# Designing a minibinder for a fungal lectin domain

How can a small protein grip a surface rich in charged side chains? On the CCL2-like lectin domain-containing protein from Ceratobasidium sp. AG-Ba, the site mixes arginines, lysines and acidic residues with aromatic rings and prolines. A binder must pack against these groups while compensating for the water they lose.

Target sequence: MSRIEPGKYIIYNRVQDEYGQRLALTFNGDKQVVTVTKLEPNDTKQHWEVVDRSDGGLQHIKPIDNMTLEAGWDGDYINTVHAGGQCWSISKNKGWAIQSGELNMYWSVDRAANRASIKAVGDVLGPQQRWIFVPVGHRIPE

Starting binder, 94 residues: MSKKSKELGVTMDNGEYLASFPAENMKSKALNEAFDKYDDKIKDDDKKIEAYVKELVENSDISEEKAREVVEYIMKKVKELGIEPSEVDVFEVK

A model of the two together, with the target as the first chain:
Amino acid sequence: MSRIEPGKYIIYNRVQDEYGQRLALTFNGDKQVVTVTKLEPNDTKQHWEVVDRSDGGLQHIKPIDNMTLEAGWDGDYINTVHAGGQCWSISKNKGWAIQSGELNMYWSVDRAANRASIKAVGDVLGPQQRWIFVPVGHRIPE
Amino acid sequence: MSKKSKELGVTMDNGEYLASFPAENMKSKALNEAFDKYDDKIKDDDKKIEAYVKELVENSDISEEKAREVVEYIMKKVKELGIEPSEVDVFEVK
């Protein structure tokens, strides 16, 4: 099972909105939920850095706009919080899946729409739990 | 005069292009959904191709012959790369 290389990424969901637009992971500020929004490759709110945990097994996902924060989970929604040990397993199984360090809950787009929230759910059932990681600086056709 | 024809782009999970087609009337979302729906449920490649073509034709105003050309090319490329159709991102480029 492959691991994602540490680095800076635009991360968008396998599911497109009803207009065929890509939906990218978006930072909305400290203690705010993370959403997907229409992909805009130059918007730094859609840029994230994957950083290895010191033991190398799990990874942090940090917003480029504020590297003192990281993606966390409040039991329902993915949010950004001050760095405090929130770690994720990012592994490839017909696309990238992002799951809790306990390996039982997967990041999922709540609905295929602009500004939809991200939940962690107990199954990898479909495209809502699959993500595409494109290195920042790589061309993404609009 | 007129703009370039709308293109249908196909990229890998790192954003690199796998293929590009004139996208006249093809709906990228329909093809992505077909790939996601059938890549685990149909084992026979020929039957997969038929399912993908059917979905593309039903959701786009294109001929079966054009849809088949596009689908078969994508299937060839993913096979060469050792990846699954559900791992590519199909999108429309203006």

Every structure and binding outcome here is computed, and none has been measured in an experiment. Each mutant is made from the running best and compared with it, beginning with the starting binder.

## D89L

What happens when leucine replaces an aspartate in the binder's third strand?

Prediction: The mutant is expected to bind better. D89 hydrogen-bonds to target Y12, packs against Y12 and I132, and forms a salt bridge with R22. L89 gives up the polar bonds and lies against target Y12, R14 and R22. Aromatic rings and arginine stems offer nonpolar surface, which may suit leucine better. D89L is carried forward.

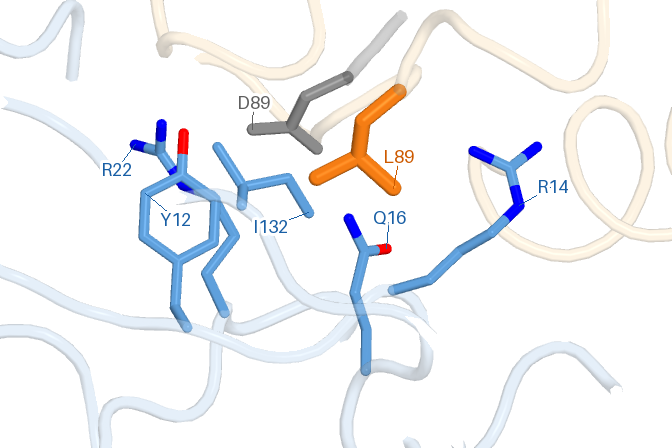
D89L beside target Y12, R14 and R22, with the old side chain gray, the new one orange and target residues blue. In every panel, a dashed line is a polar contact in that particular model; the discussion ignores those that don't recur across predictions.

## V88Y

Can the neighboring loop position take a tyrosine?

Prediction: Binding is expected to be far worse. V88 hydrogen-bonds through its backbone to target R14, whereas the mutant yields no reliable bound structure. Tyrosine has the same backbone groups, so its bulk may keep the loop from presenting them.

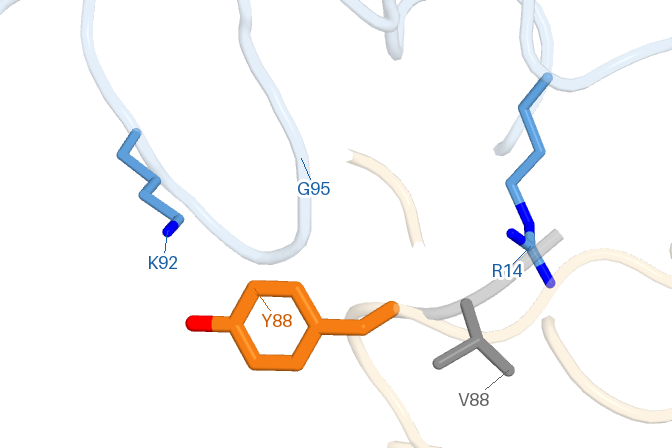
V88Y overlaid on the earlier design's pose, near target R14, K92 and G95.

## E87G

What if this loop glutamate becomes glycine?

Prediction: The mutation is expected to reduce affinity sharply. E87 rests against target K94, and with glycine the binder cannot be placed with confidence. Losing the side chain removes that packing and may also make the loop too flexible.

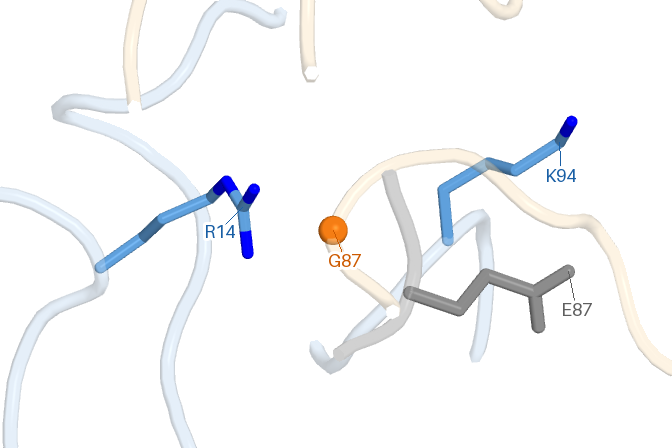
E87G overlaid on the earlier design's pose, near target R14 and K94.

## S28I

How does isoleucine fare in place of a serine in the first helix?

Prediction: It is predicted to bind much worse. In the running best, S28 hydrogen-bonds to target Q16, but the mutant's placement is uncertain. Isoleucine's branched hydrocarbon cannot make that bond and may crowd a polar spot.

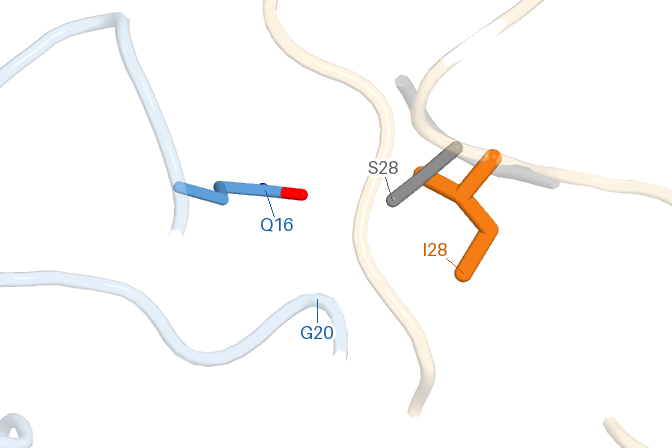
S28I with target Q16 and G20.

## D13W

Does a large aromatic ring suit binder loop position 13?

Prediction: A large drop in affinity is expected. D13 forms a salt bridge with target K92, packs against G95 and shares a backbone hydrogen bond with F133. No dependable complex emerges with tryptophan, which lacks the charge and probably needs more room.

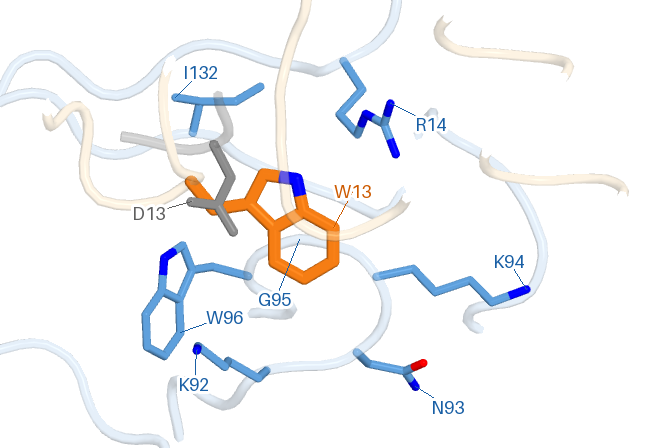
D13W among target K92, K94, G95 and W96.

## L8F

What does exchanging leucine for phenylalanine do in the first strand?

Prediction: The mutation is expected to enhance affinity greatly. Neither side chain touches the target consistently. Elsewhere, binder K29 gains a hydrogen bond to the target's Q16 backbone and packing against D17, and binder K94 meets target E142. Binder T11, F91 and E92 lose contacts with target P141, E142 and G20, respectively.

These shifts do not clearly explain the gain, though the ring may alter the binder's own packing. L8F joins D89L in the running best.

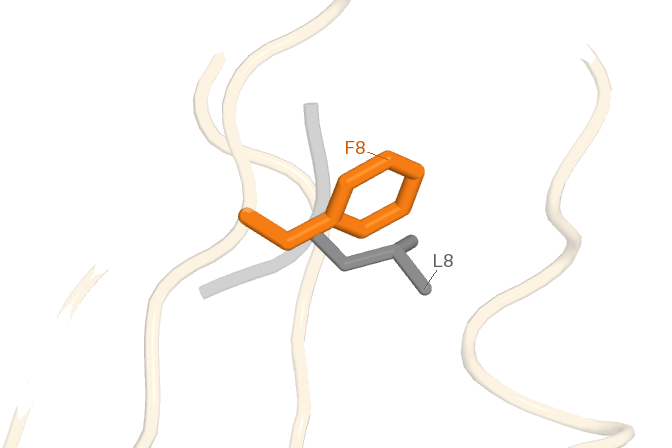
L8F, with no target residue near enough to be drawn.

## S86I

Can isoleucine stand in for a loop serine?

Prediction: This mutant is predicted to bind far worse. The backbone of S86 hydrogen-bonds to target R14, and the mutant has no trustworthy binding position. A bulkier, branched side chain may disfavor the loop shape that this bond requires.

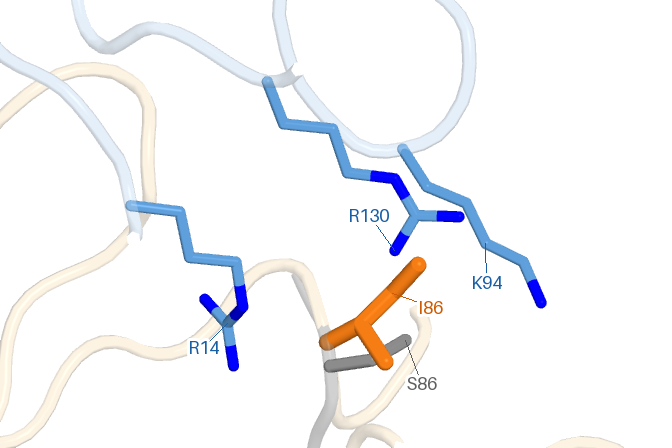
S86I overlaid on the earlier design's pose, near target R14, K94 and R130.

## K29Y

What follows when a lysine in the first helix becomes tyrosine?

Prediction: Affinity is expected to fall steeply. K29 hydrogen-bonds to the backbone of target Q16 and packs against D17. Y29 does neither and touches E18 instead. A flexible, positive side chain seems to suit this acidic loop better than a rigid ring.

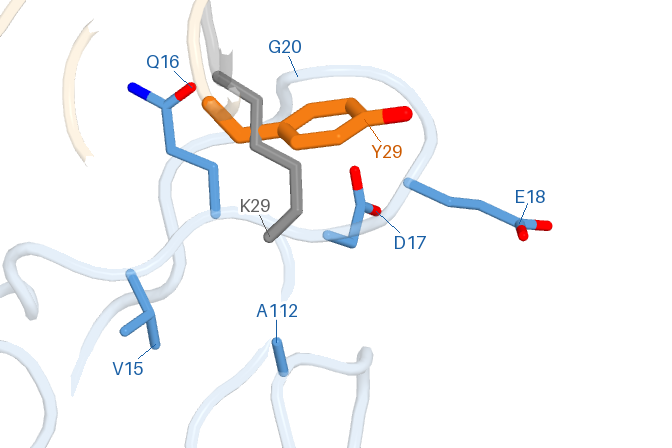
K29Y beside target Q16, D17 and E18.

## S28N

How does asparagine compare with serine at binder position 28?

Prediction: Affinity is expected to stay about the same. N28 keeps the hydrogen bond to target Q16 and adds one to the G20 backbone, while binder N32 also bonds to Q16. Compared with isoleucine, a polar group appears acceptable here, but the extra bonds bring no clear advantage. Serine stays.

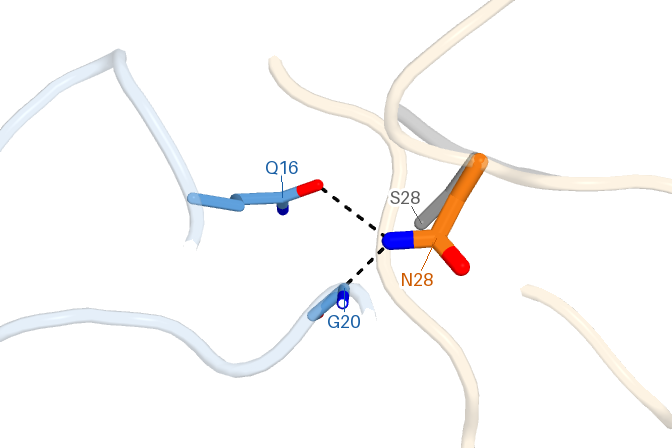
S28N with target Q16 and G20.

## G9V

What happens when a glycine in the first strand becomes valine?

Prediction: The mutant is predicted to bind better. G9 has no lasting target contact, whereas V9 packs against target P141. Binder V93 also settles against P141 and E142, while binder Y17 and K94 lose their respective contacts with those residues. Valine offers proline a nonpolar partner and generally favors strands, and either property could help. The running best now carries L8F/G9V/D89L.

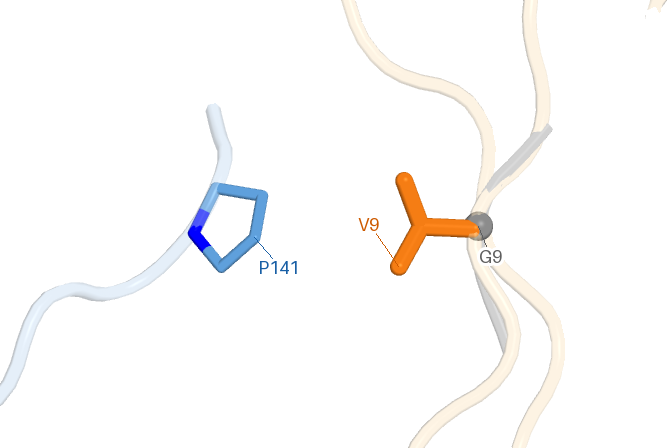
G9V with target P141.

## D36N

Can an amide replace this carboxylate in the first helix?

Prediction: The mutation is expected to reduce affinity severely. D36 forms salt bridges with target R14 and R130 and packs against R14 and P127. N36 retains only the P127 contact. Because the two side chains are so similar in shape, the missing charge is the likely cause.

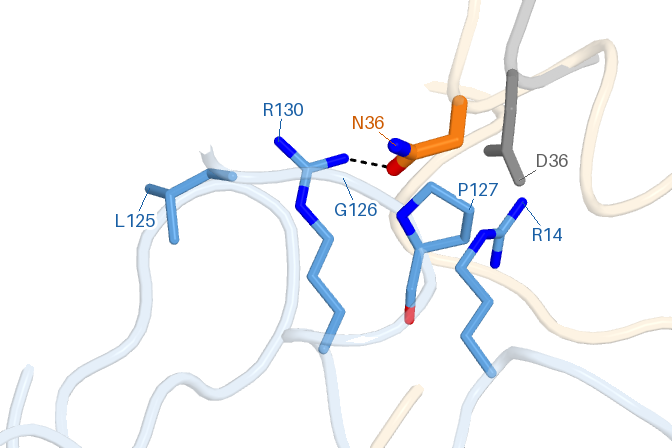
D36N near target R14, P127 and R130.

## G15Q

What does glutamine do in place of this loop glycine?

Prediction: Much worse binding is expected. G15 just grazes target Y12, I132 and V134, while Q15 only brushes H138, and the binder shifts position. Binder E16 picks up contacts with target Y12 and R22, but binder D13 loses its packing against G95 and W96 and its backbone bond to F133. Glycine may be what lets this loop sit close.

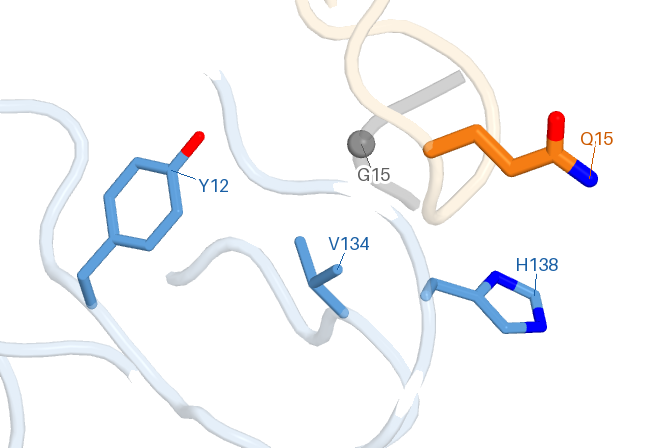
G15Q near target Y12, V134 and H138.

## V93A

What comes of trimming a valine near the binder's C terminus?

Prediction: Little change in affinity is expected. V93 packs against target P141 and E142, whereas A93 only skims E142. Binder T11 replaces V9 against P141, and binder D13 trades its contacts with target W96 and F133 for others with K94 and G95. The interface seems able to rearrange at little cost. V93 is retained.

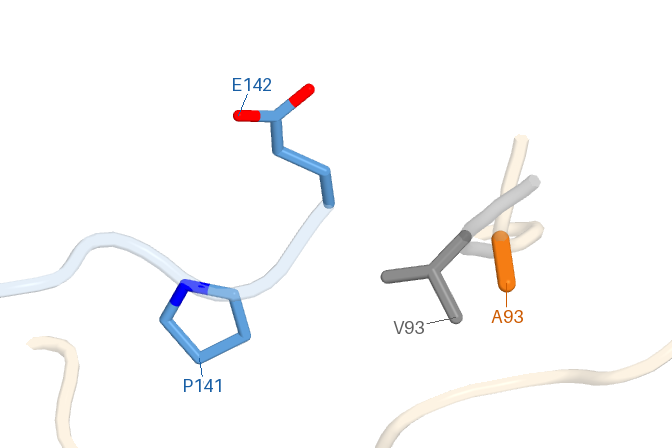
V93A with target P141 and E142.

## E87M

How does methionine do in place of the loop glutamate?

Prediction: It is predicted to bind about equally well. M87 packs against target K94, as E87 does. Together with the glycine mutant, this suggests that having a substantial side chain here matters more than having a charge. The running best keeps E87.

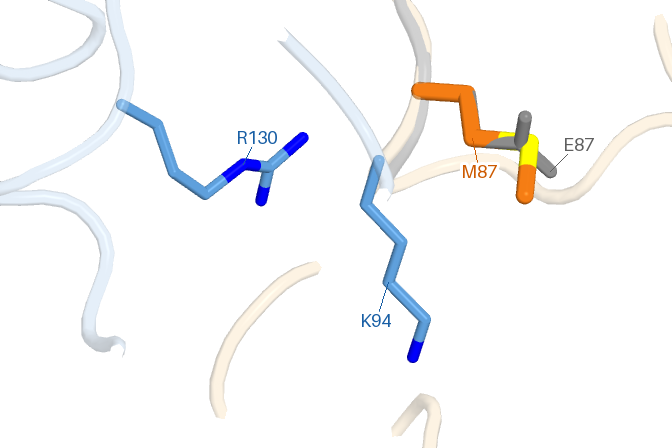
E87M beside target K94 and R130.

## S28N with V9 present

How does asparagine at position 28 fare now that the binder carries G9V?

Prediction: Again, no real change in affinity is expected. N28 exchanges serine's bond to target Q16 for one to the Y19 backbone and packs against G20, while binder K29 loses its own backbone's bond to Q16. A small polar residue apparently can find alternative partners in this loop. S28 remains.

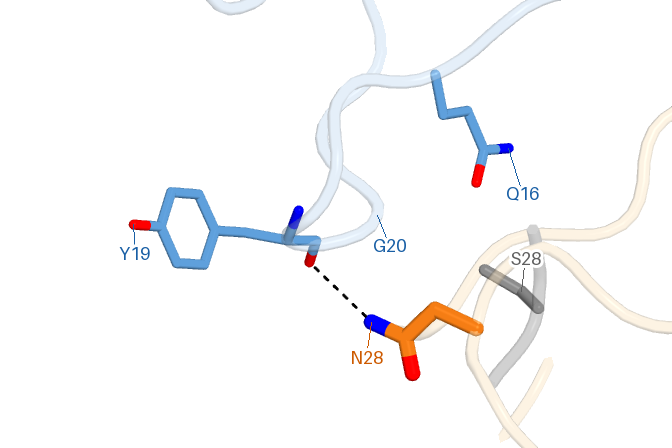
S28N with target Q16, Y19 and G20.

## D36L

What if binder D36 becomes leucine?

Prediction: The mutant is predicted to bind worse. L36 packs against target G126, P127 and R130 but forfeits the salt bridges to R14 and R130. The penalty is milder than with asparagine, perhaps because nonpolar packing partly compensates. Both results point to the value of a negative charge.

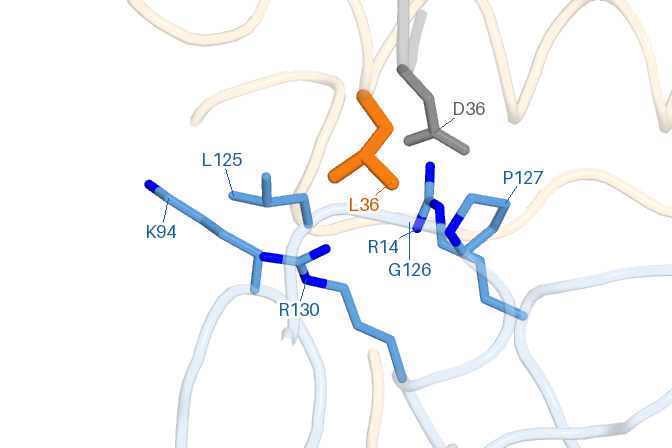
D36L near target R14, G126, P127 and R130.

## V88H

Does histidine suit binder position 88?

Prediction: It is expected to reduce affinity greatly. Where V88 bonds through its backbone to target R14, H88 leaves the complex without a credible arrangement. Like tyrosine, histidine brings a polar ring, which this loop may be unable to accommodate.

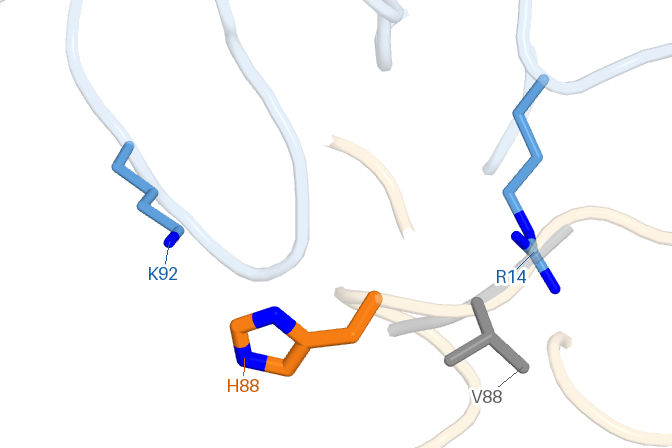
V88H overlaid on the earlier design's pose, near target R14 and K92.

## D46E

What does lengthening an acidic side chain in the second helix do?

Prediction: Affinity is expected to be essentially unchanged. Neither D46 nor E46 makes persistent contact with the target, and the charge is preserved, so the interface probably feels little difference. The mutation is not kept.

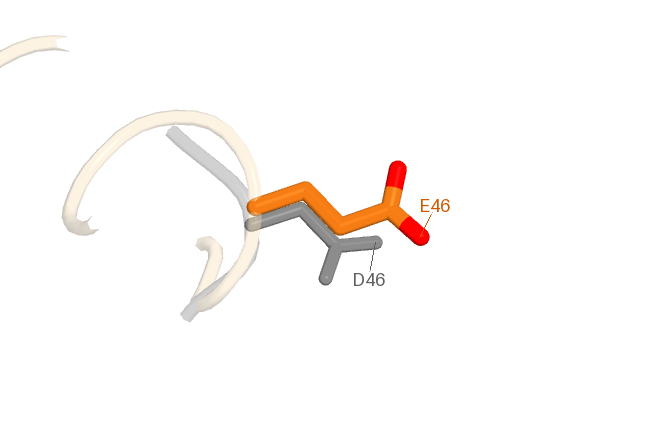
D46E, with no target residue near enough to be drawn.

## What this target asks of a binder

The best design overall is L8F/G9V/D89L. It is predicted to bind far better than the starting binder, with a confidently modelled interface.

Final sequence: MSKKSKEFVVTMDNGEYLASFPAENMKSKALNEAFDKYDDKIKDDDKKIEAYVKELVENSDISEEKAREVVEYIMKKVKELGIEPSEVLVFEVK

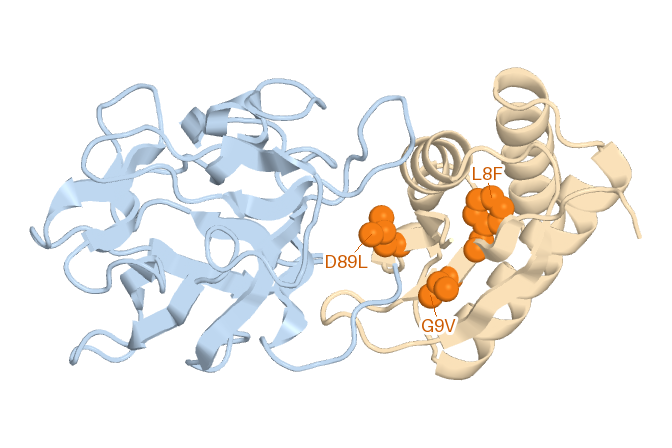
The final complex, with the target pale blue, the binder pale orange and the side chains that differ from the start as orange spheres.

The predictions favor acidic side chains facing the target's basic residues: binder D36 against R14 and R130, and binder D13 against K92. Binder D39 and D40 also pair with target K94, though neither was mutated. Along the target's Q16 loop, they favor a small polar residue at binder position 28 and lysine at 29.

Backbone bonds from binder S86 and V88 to target R14, and from binder V90 to target Q16, also hold the modelled interface. Between them, position 87 accepts glutamate or methionine, and 89 prefers leucine against target Y12 and the arginines. Valine is favored at binder position 9, beside target P141, and phenylalanine at 8, despite making no steady target contact.

The predictions argue against neutralizing binder D36, enlarging G15, placing rings at 13, 29 or 88, using isoleucine at 28 or 86, or reducing 87 to glycine.